Biochemist: The target is the ribonuclease P protein component from Bacillota, with this sequence: MVPFFRNRGFKLDNRLKKEKDFSRVLKKGEKVYTDSLTLVMMPEKETKVGYAVGKRHGKSVQRNRVKRLLRESFRSFKLKDAQNFFFVIIPKVKEEYSYDKFVKDLGYAFKRKGLI

The starting minibinder is: HETEEERIRNDKIIKELEEGAQKVLNEFLDKVENRPQTSRRAMREAMKKAYDEVEYLKGKLKEYKGKGNKRVVAFIASFINNLLVRLDVLGPQ

The two are predicted to dock like this:
Amino acid sequence: MVPFFRNRGFKLDNRLKKEKDFSRVLKKGEKVYTDSLTLVMMPEKETKVGYAVGKRHGKSVQRNRVKRLLRESFRSFKLKDAQNFFFVIIPKVKEEYSYDKFVKDLGYAFKRKGLI
Amino acid sequence: HETEEERIRNDKIIKELEEGAQKVLNEFLDKVENRPQTSRRAMREAMKKAYDEVEYLKGKLKEYKGKGNKRVVAFIASFINNLLVRLDVLGPQ
């Protein structure tokens, strides 16, 4: 296990973290509505992804689980390199969360927007 | 299977409801972006308007669910979710 090395390289650099960036994407971004999530996207100079998970999705452990499932689902896709986007992913509140469902719905959204 | 007339009517309903929800979300986000200048009262008022929009959308959800309009219901559920998630993250505790 090499947690320090892994955590420095890949996971932190791709996250949309600034409140202003979330706000801008949510106000001006294009939306794709799916059964399990809304994907919001806006052209930018680099690709970053934010996960809009709040208290309605559960307690801290469950919220971290939902974020992890969304992150892994997003990372399962190879997007076309032609353009970069800021993404915000807004999962619906559910009793249970499924990696496979998130992958299916993200795939639909990416395909509809020509990103895969 | 929607008819073309049903699709057009439903698209208009969805667009109107989406625009209303987005307007309220944008007003809330504007207050968040201007926090140094936003009073506690102004923030509470923006949040109240957003919660009132959620209640309005819940009423519409019930209406279209009663009509069996699954497509409109699914979009309204998304609009409600998107408002509530932002209020949860950015609202006062």
């Amino acid at each position: 296990m090499v947690p320090f090395f892994r955590n420095r390289g890949f996971k932190l650099d791709n996250r949309l973290k600034k409140e202003k960036d979330f706000s801008r994407v949510l106000k001006k971004g294009e939306k794709v509505y799916t059964d399990s999530l809304t994907l919001v996207m806006m052209p930018e100079k680099e690709t970053k992804v934010g996960y809009a998970v709040g208290k309605r999705h559960g307690k801290s452990v469950q919220r971290n689980r939902v974020k992890r499932l969304l992150r892994e689902s997003f990372r399962s896709f190879k997007l076309k390199d032609a353009q970069n986007f800021f993404f915000v992913i807004i999962p619906k509140v559910k009793e249970e969360y499924s990696y496979d469902k998130f992958v299916k719905d993200l795939g639909y959204a990416f395909k509809r927007k020509g990103l895969i | 299977h929607e008819t073309e007339e049903e699709r057009i009517r439903n698209d208009k309903i969805i667009k109107e409801l989406e625009e209303g929800a987005q307007k309220v979300l944008n007003e809330f986000l504007d207050k968040v972006e201007n926090r140094p200048q936003t009073s506690r009262r102004a923030m509470r008022e923006a949040m109240k308007k957003a919660y009132d929009e959620v209640e309005y959308l819940k009423g519409k959800l019930k209406e279209y669910k009663g009509k069996g309009n699954k497509r409109v219901v699914a979009f309204i559920a998304s609009f409600i979710n998107n408002l509530l998630v932002r209020l949860d993250v950015l609202g006062p505790q």

Structural biologist: Every structure and outcome here is computed, so "better" and "worse" reflect predicted interfaces rather than measured affinities.

Biochemist: Would Y51R tighten or loosen the grip on the target?

Structural biologist: Loosen it, the prediction says. The binder's Tyr51, in helix 2, makes no lasting contact with the target, and neither does arginine, so the contacts don't explain the loss. The starting design remains the current lead.

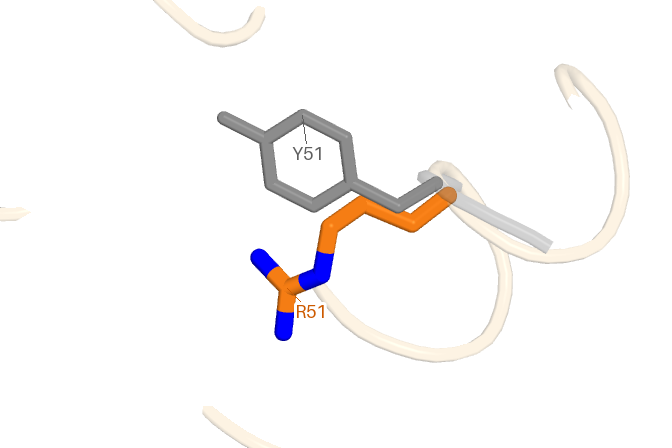
Y51R has no target residue close enough to draw; close-ups show old side chains in gray, new ones in orange and target residues in blue. In every panel, a dashed line is a polar contact in that particular model; the text counts only contacts that most of the models share.

Biochemist: Does V32H with N81I reduce the binder's affinity?

Structural biologist: Yes, predicted affinity falls sharply. The binder's Val32, in helix 1, only grazes the target's Glu19, but Asn81, in helix 3, hydrogen-bonds to the target backbone at Pro91 and Val93 and rests against Lys92. Isoleucine's side chain cannot make those bonds. That may be the trouble, though two residues change and the variant cannot be placed reliably.

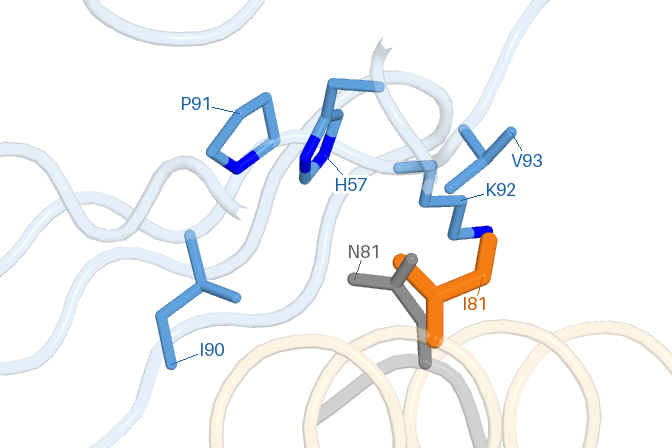
N81I, laid onto the earlier design's pose, near target His57, Ile90, Pro91, Lys92 and Val93.

Biochemist: What is the expected affinity change for R35K with N81M?

Structural biologist: A large predicted decrease, with no dependable binding position. The binder's loop residue Arg35 forms a salt bridge with the target's Glu19. Lysine keeps the charge, whereas methionine gives up Asn81's amide, so I suspect the latter, without being able to separate them.

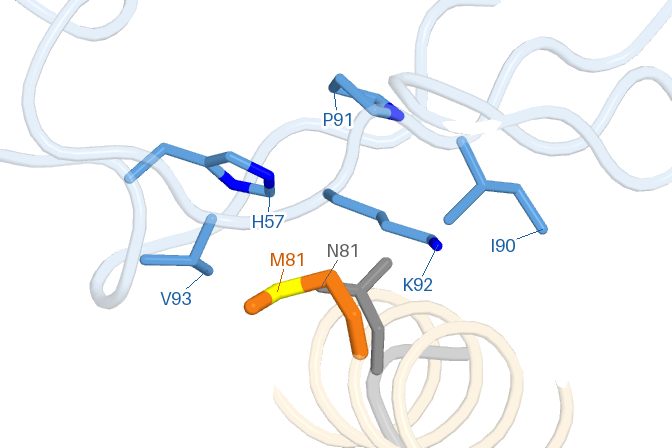
N81M, laid onto the earlier design's pose, near target His57, Ile90, Pro91, Lys92 and Val93.

Biochemist: Would V85L with V89I tighten or loosen the grip?

Structural biologist: Loosen it greatly, in the model. In the binder's helix 3, Val85 nestles against the target's Ala52, His57 and Ile90, while Val89 brushes Val53 and Gly54. Both edits add bulk, perhaps more than this surface accepts, but no trustworthy arrangement emerges to show a clash.

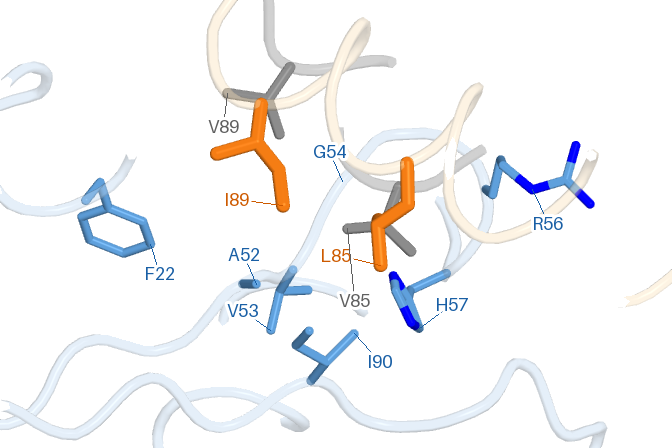
V85L and V89I with target Phe22, Ala52, Val53, Gly54, Arg56, His57 and Ile90.

Biochemist: Does A77D reduce affinity?

Structural biologist: No, predicted affinity increases. The binder's Ala77, in helix 3, has no stable partner on the target, whereas aspartate forms a salt bridge with the target's Lys92. Placing a negative charge beside that lysine probably explains the gain. This design becomes the current lead.

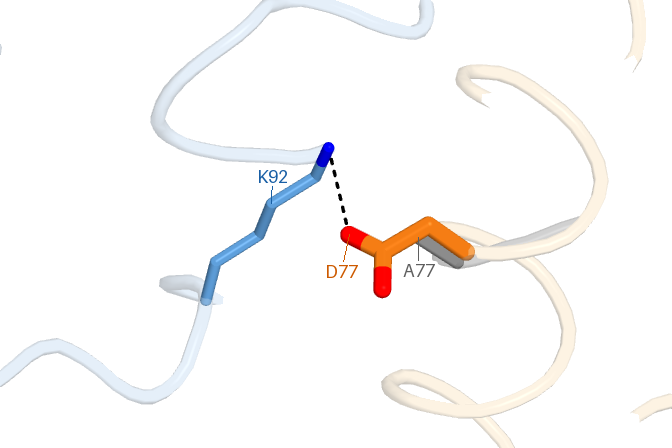
A77D with target Lys92.

Biochemist: What change is expected from S78Y with N81V?

Structural biologist: A steep drop in predicted affinity. The binder's Ser78 sits against the target's Tyr33 and hydrogen-bonds to Lys92. Tyrosine may be too large there, and valine lacks Asn81's hydrogen-bonding amide. Either could be responsible, and the modelled placement is too uncertain to tell.

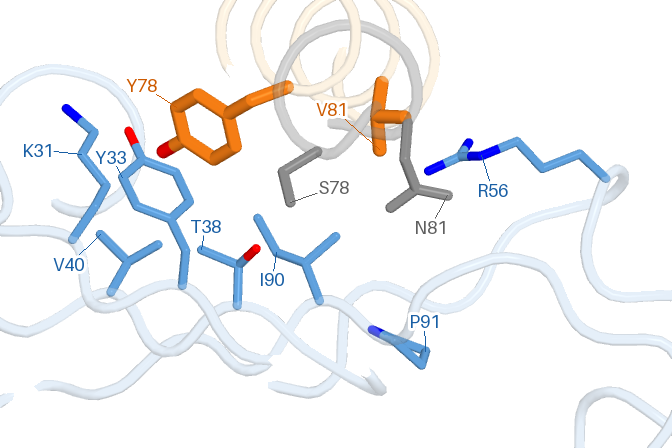
S78Y and N81V with target Lys31, Tyr33, Thr38, Val40, Arg56, Ile90 and Pro91.

Biochemist: Would N82D tighten or loosen the grip?

Structural biologist: It is predicted to loosen it. The binder's Asn82 hydrogen-bonds to the target's Thr38 and lies against Ile90. Aspartate keeps the bond but leaves Ile90. The binder's Asp88 gains contacts with target Gly54 and Lys55, yet loses its salt bridge to Arg56. The binder's Asp77 also loses target Lys92, and Asn81 its bond to Pro91. A charge beside hydrophobic Ile90 may unsettle the helix's seating.

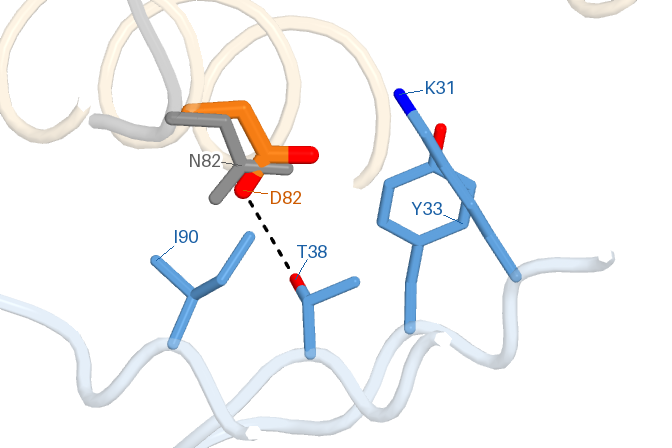
N82D with target Lys31, Tyr33, Thr38 and Ile90.

Biochemist: Does L29H with F75Y reduce affinity?

Structural biologist: No, computed affinity rises. The binder's Leu29, in helix 1, lies against the target's Ser23, Leu26 and Lys27; histidine keeps that packing and adds a hydrogen bond to Ser23. In helix 3, tyrosine meets the target's Tyr33 just as Phe75 does. Neighboring contacts shift, with the binder's Glu33 trading its salt bridge to target Lys27 for a bond to Arg24's backbone. Neither edit can take sole credit, and both join the current lead.

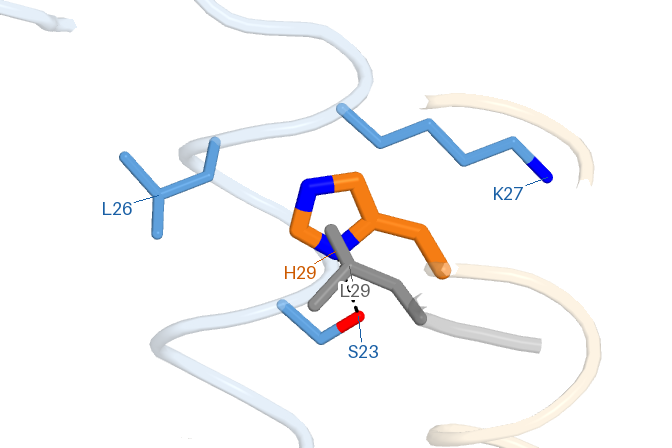
L29H with target Ser23, Leu26 and Lys27.

Biochemist: What is the expected affinity change for E18Q with R86I?

Structural biologist: An increase, by the prediction. The binder's Arg86 hydrogen-bonds to the backbone of target Leu26, but puts its positive charge near Lys31. Isoleucine removes that repulsion and packs against the target's hydrophobic Leu26 and Ile90. In the binder's helix 1, Glu18 hydrogen-bonds to target Tyr33, which glutamine only skims. R86I looks the likelier contributor, though it isn't isolated. The current lead takes both edits.

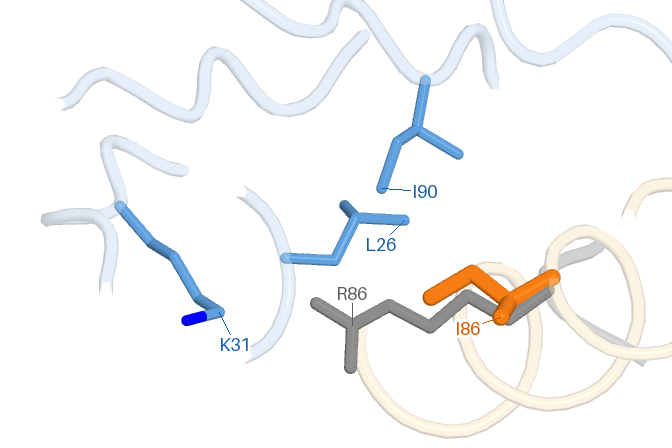
R86I with target Leu26, Lys31 and Ile90.

Biochemist: Would E33D tighten or loosen the grip?

Structural biologist: Neither, the model suggests. In the current lead, the binder's Glu33 touches target Ser23, bonds to Arg24's backbone and again pairs with Lys27. The shorter aspartate keeps that salt bridge and hydrogen-bonds to Ser23 instead. Either acid seems to serve, and Glu33 stays.

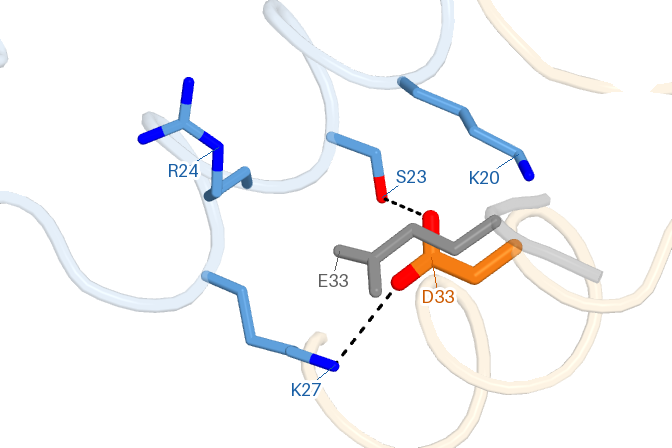
E33D with target Lys20, Ser23, Arg24 and Lys27.

Biochemist: Does F79Y with D88Q reduce affinity?

Structural biologist: Yes, modelled affinity decreases. The binder's position 79 contacts target Tyr33 with either ring. Its Asp88 lies against the target's Lys55 and Arg56, forming a salt bridge with the arginine. Glutamine hydrogen-bonds to their backbone but has no charge, and the binder's Asn81 also loses its bond to target Pro91. Neutralizing an acid beside this basic patch is a plausible cost, though F79Y may contribute. Neither edit is kept.

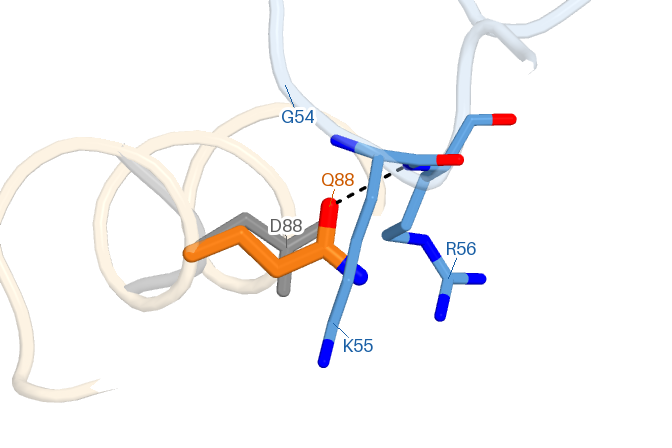
D88Q with target Gly54, Lys55 and Arg56.

Biochemist: What affinity change is expected for L84I?

Structural biologist: None to speak of is predicted. Leucine and isoleucine at the binder's position 84 both lean on the target's Arg56. The binder's Asp88 loses its salt bridge to that arginine while gaining contact with Gly54 and a bond to Lys55's backbone, so the bridge itself appears dispensable here. The current lead stands.

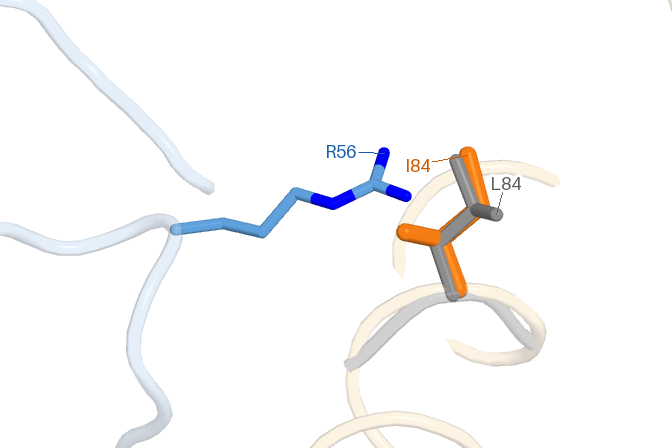
L84I with target Arg56.

Biochemist: Would L84F with L90F tighten or loosen the grip?

Structural biologist: Likely neither, as modelled. Phenylalanine at the binder's position 84 still rests on target Arg56. At 90 it keeps leucine's contacts with target Glu19 and Phe22 and reaches Leu26, while some contacts elsewhere slip away. Both sites seem to have room for a ring without rewarding it, so the leucines stay.

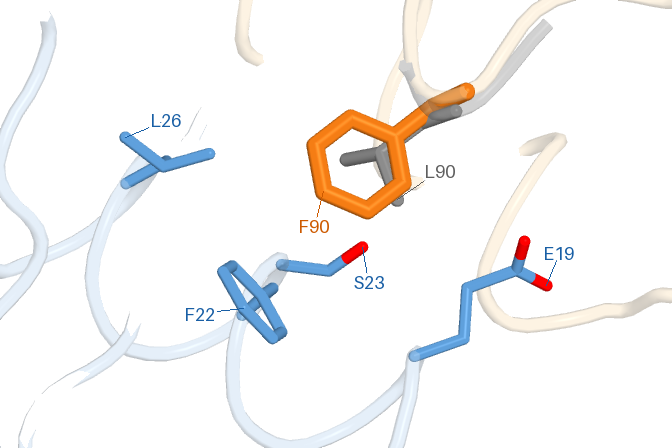
L90F with target Glu19, Phe22, Ser23 and Leu26.

Biochemist: Does Q18E with K58R reduce affinity?

Structural biologist: No, predicted affinity holds steady. Glutamate at the binder's position 18 restores the hydrogen bond and packing with target Tyr33, while position 58, in helix 2, has no persistent target contact either way. The restored bond seems to add little, which supports R86I as the source of the earlier gain. The current lead is unchanged.

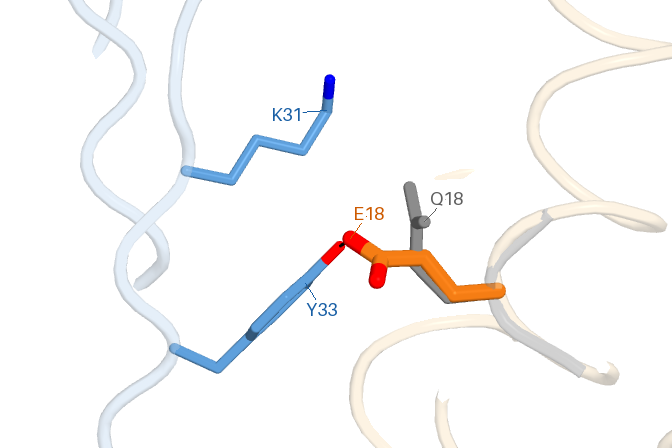
Q18E with target Lys31 and Tyr33.

Biochemist: What is the expected affinity change for D77N with N81R?

Structural biologist: A large computed decrease. Asparagine at the binder's position 77 loses the salt bridge to target Lys92. Arginine at 81 gives up the bonds to the target backbone at Pro91 and Val93 and brings a positive charge close to that same lysine. Together they apparently turn attraction into repulsion, and both are discarded.

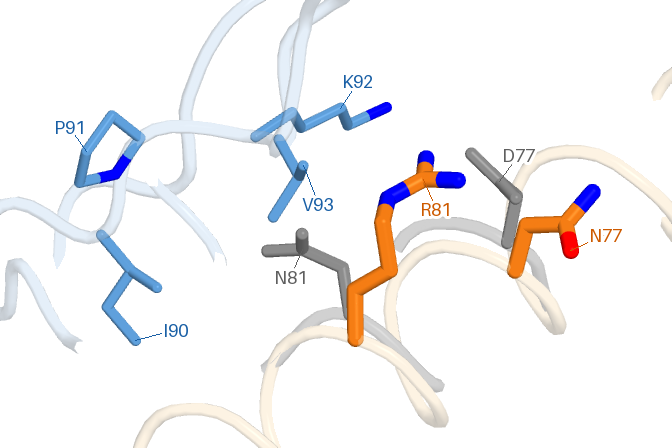
N81R and D77N with target Ile90, Pro91, Lys92 and Val93.

Biochemist: Would R7E with H29L tighten or loosen the grip?

Structural biologist: Neither, according to the prediction. The binder's position 7, in helix 1, has no regular target contact with either charge. Leucine at 29 covers target Ser23, Leu26 and Lys27 as histidine does, and bonds to Ser23 through the backbone. Histidine thus looks nonessential, so F75Y may have mattered in their joint gain. The current lead keeps Arg7 and His29.

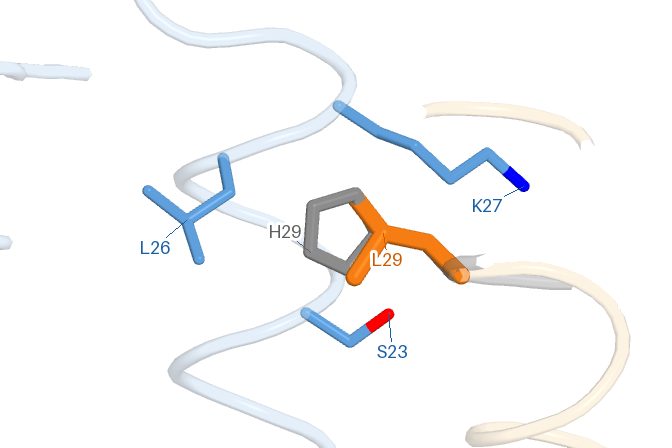
H29L with target Ser23, Leu26 and Lys27.

Biochemist: Which design is best overall?

Structural biologist: The one carrying E18Q, L29H, F75Y, A77D and R86I. It has a confidently modelled interface and is predicted to bind far better than the start: HETEEERIRNDKIIKELQEGAQKVLNEFHDKVENRPQTSRRAMREAMKKAYDEVEYLKGKLKEYKGKGNKRVVAYIDSFINNLLVILDVLGPQ

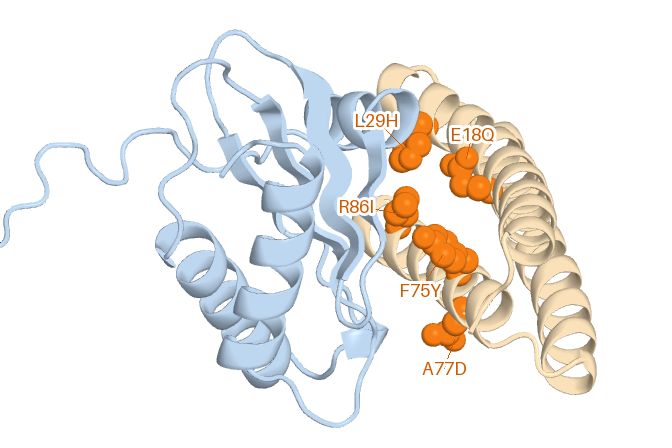
The whole final complex, with the target pale blue, the binder pale orange and side chains that differ from the start as orange spheres.

Biochemist: What does this target want from a binder?

Structural biologist: The predictions favor acids facing its positive residues and hydrophobic side chains on its nonpolar patches. On the binder's helix 3, that means Asp77 beside target Lys92, Asp88 near Lys55 and Arg56, aromatic rings at 75 and 79 against Tyr33, and Ile86 against Leu26 and Ile90. They also favor keeping the binder's Ser78, Val85 and Val89 small, and neutral amides at 81 and 82 to bond with the target's backbone and Thr38.

On the binder's helix 1, they favor histidine or leucine at 29 and either acid at 33, facing target Ser23 and Lys27. The binder's Gln22, Asp30 and Arg35 add polar contacts, though none is varied alone. Its positions 84 and 90 tolerate other hydrophobic side chains.

The predictions argue against a positive charge near the target's Lys31 or Lys92, an acid at binder position 82, and enlarging 85 and 89 together. Above all, avoid replacing the binder's Asn81: every design that does so fares far worse, although each also carries another edit.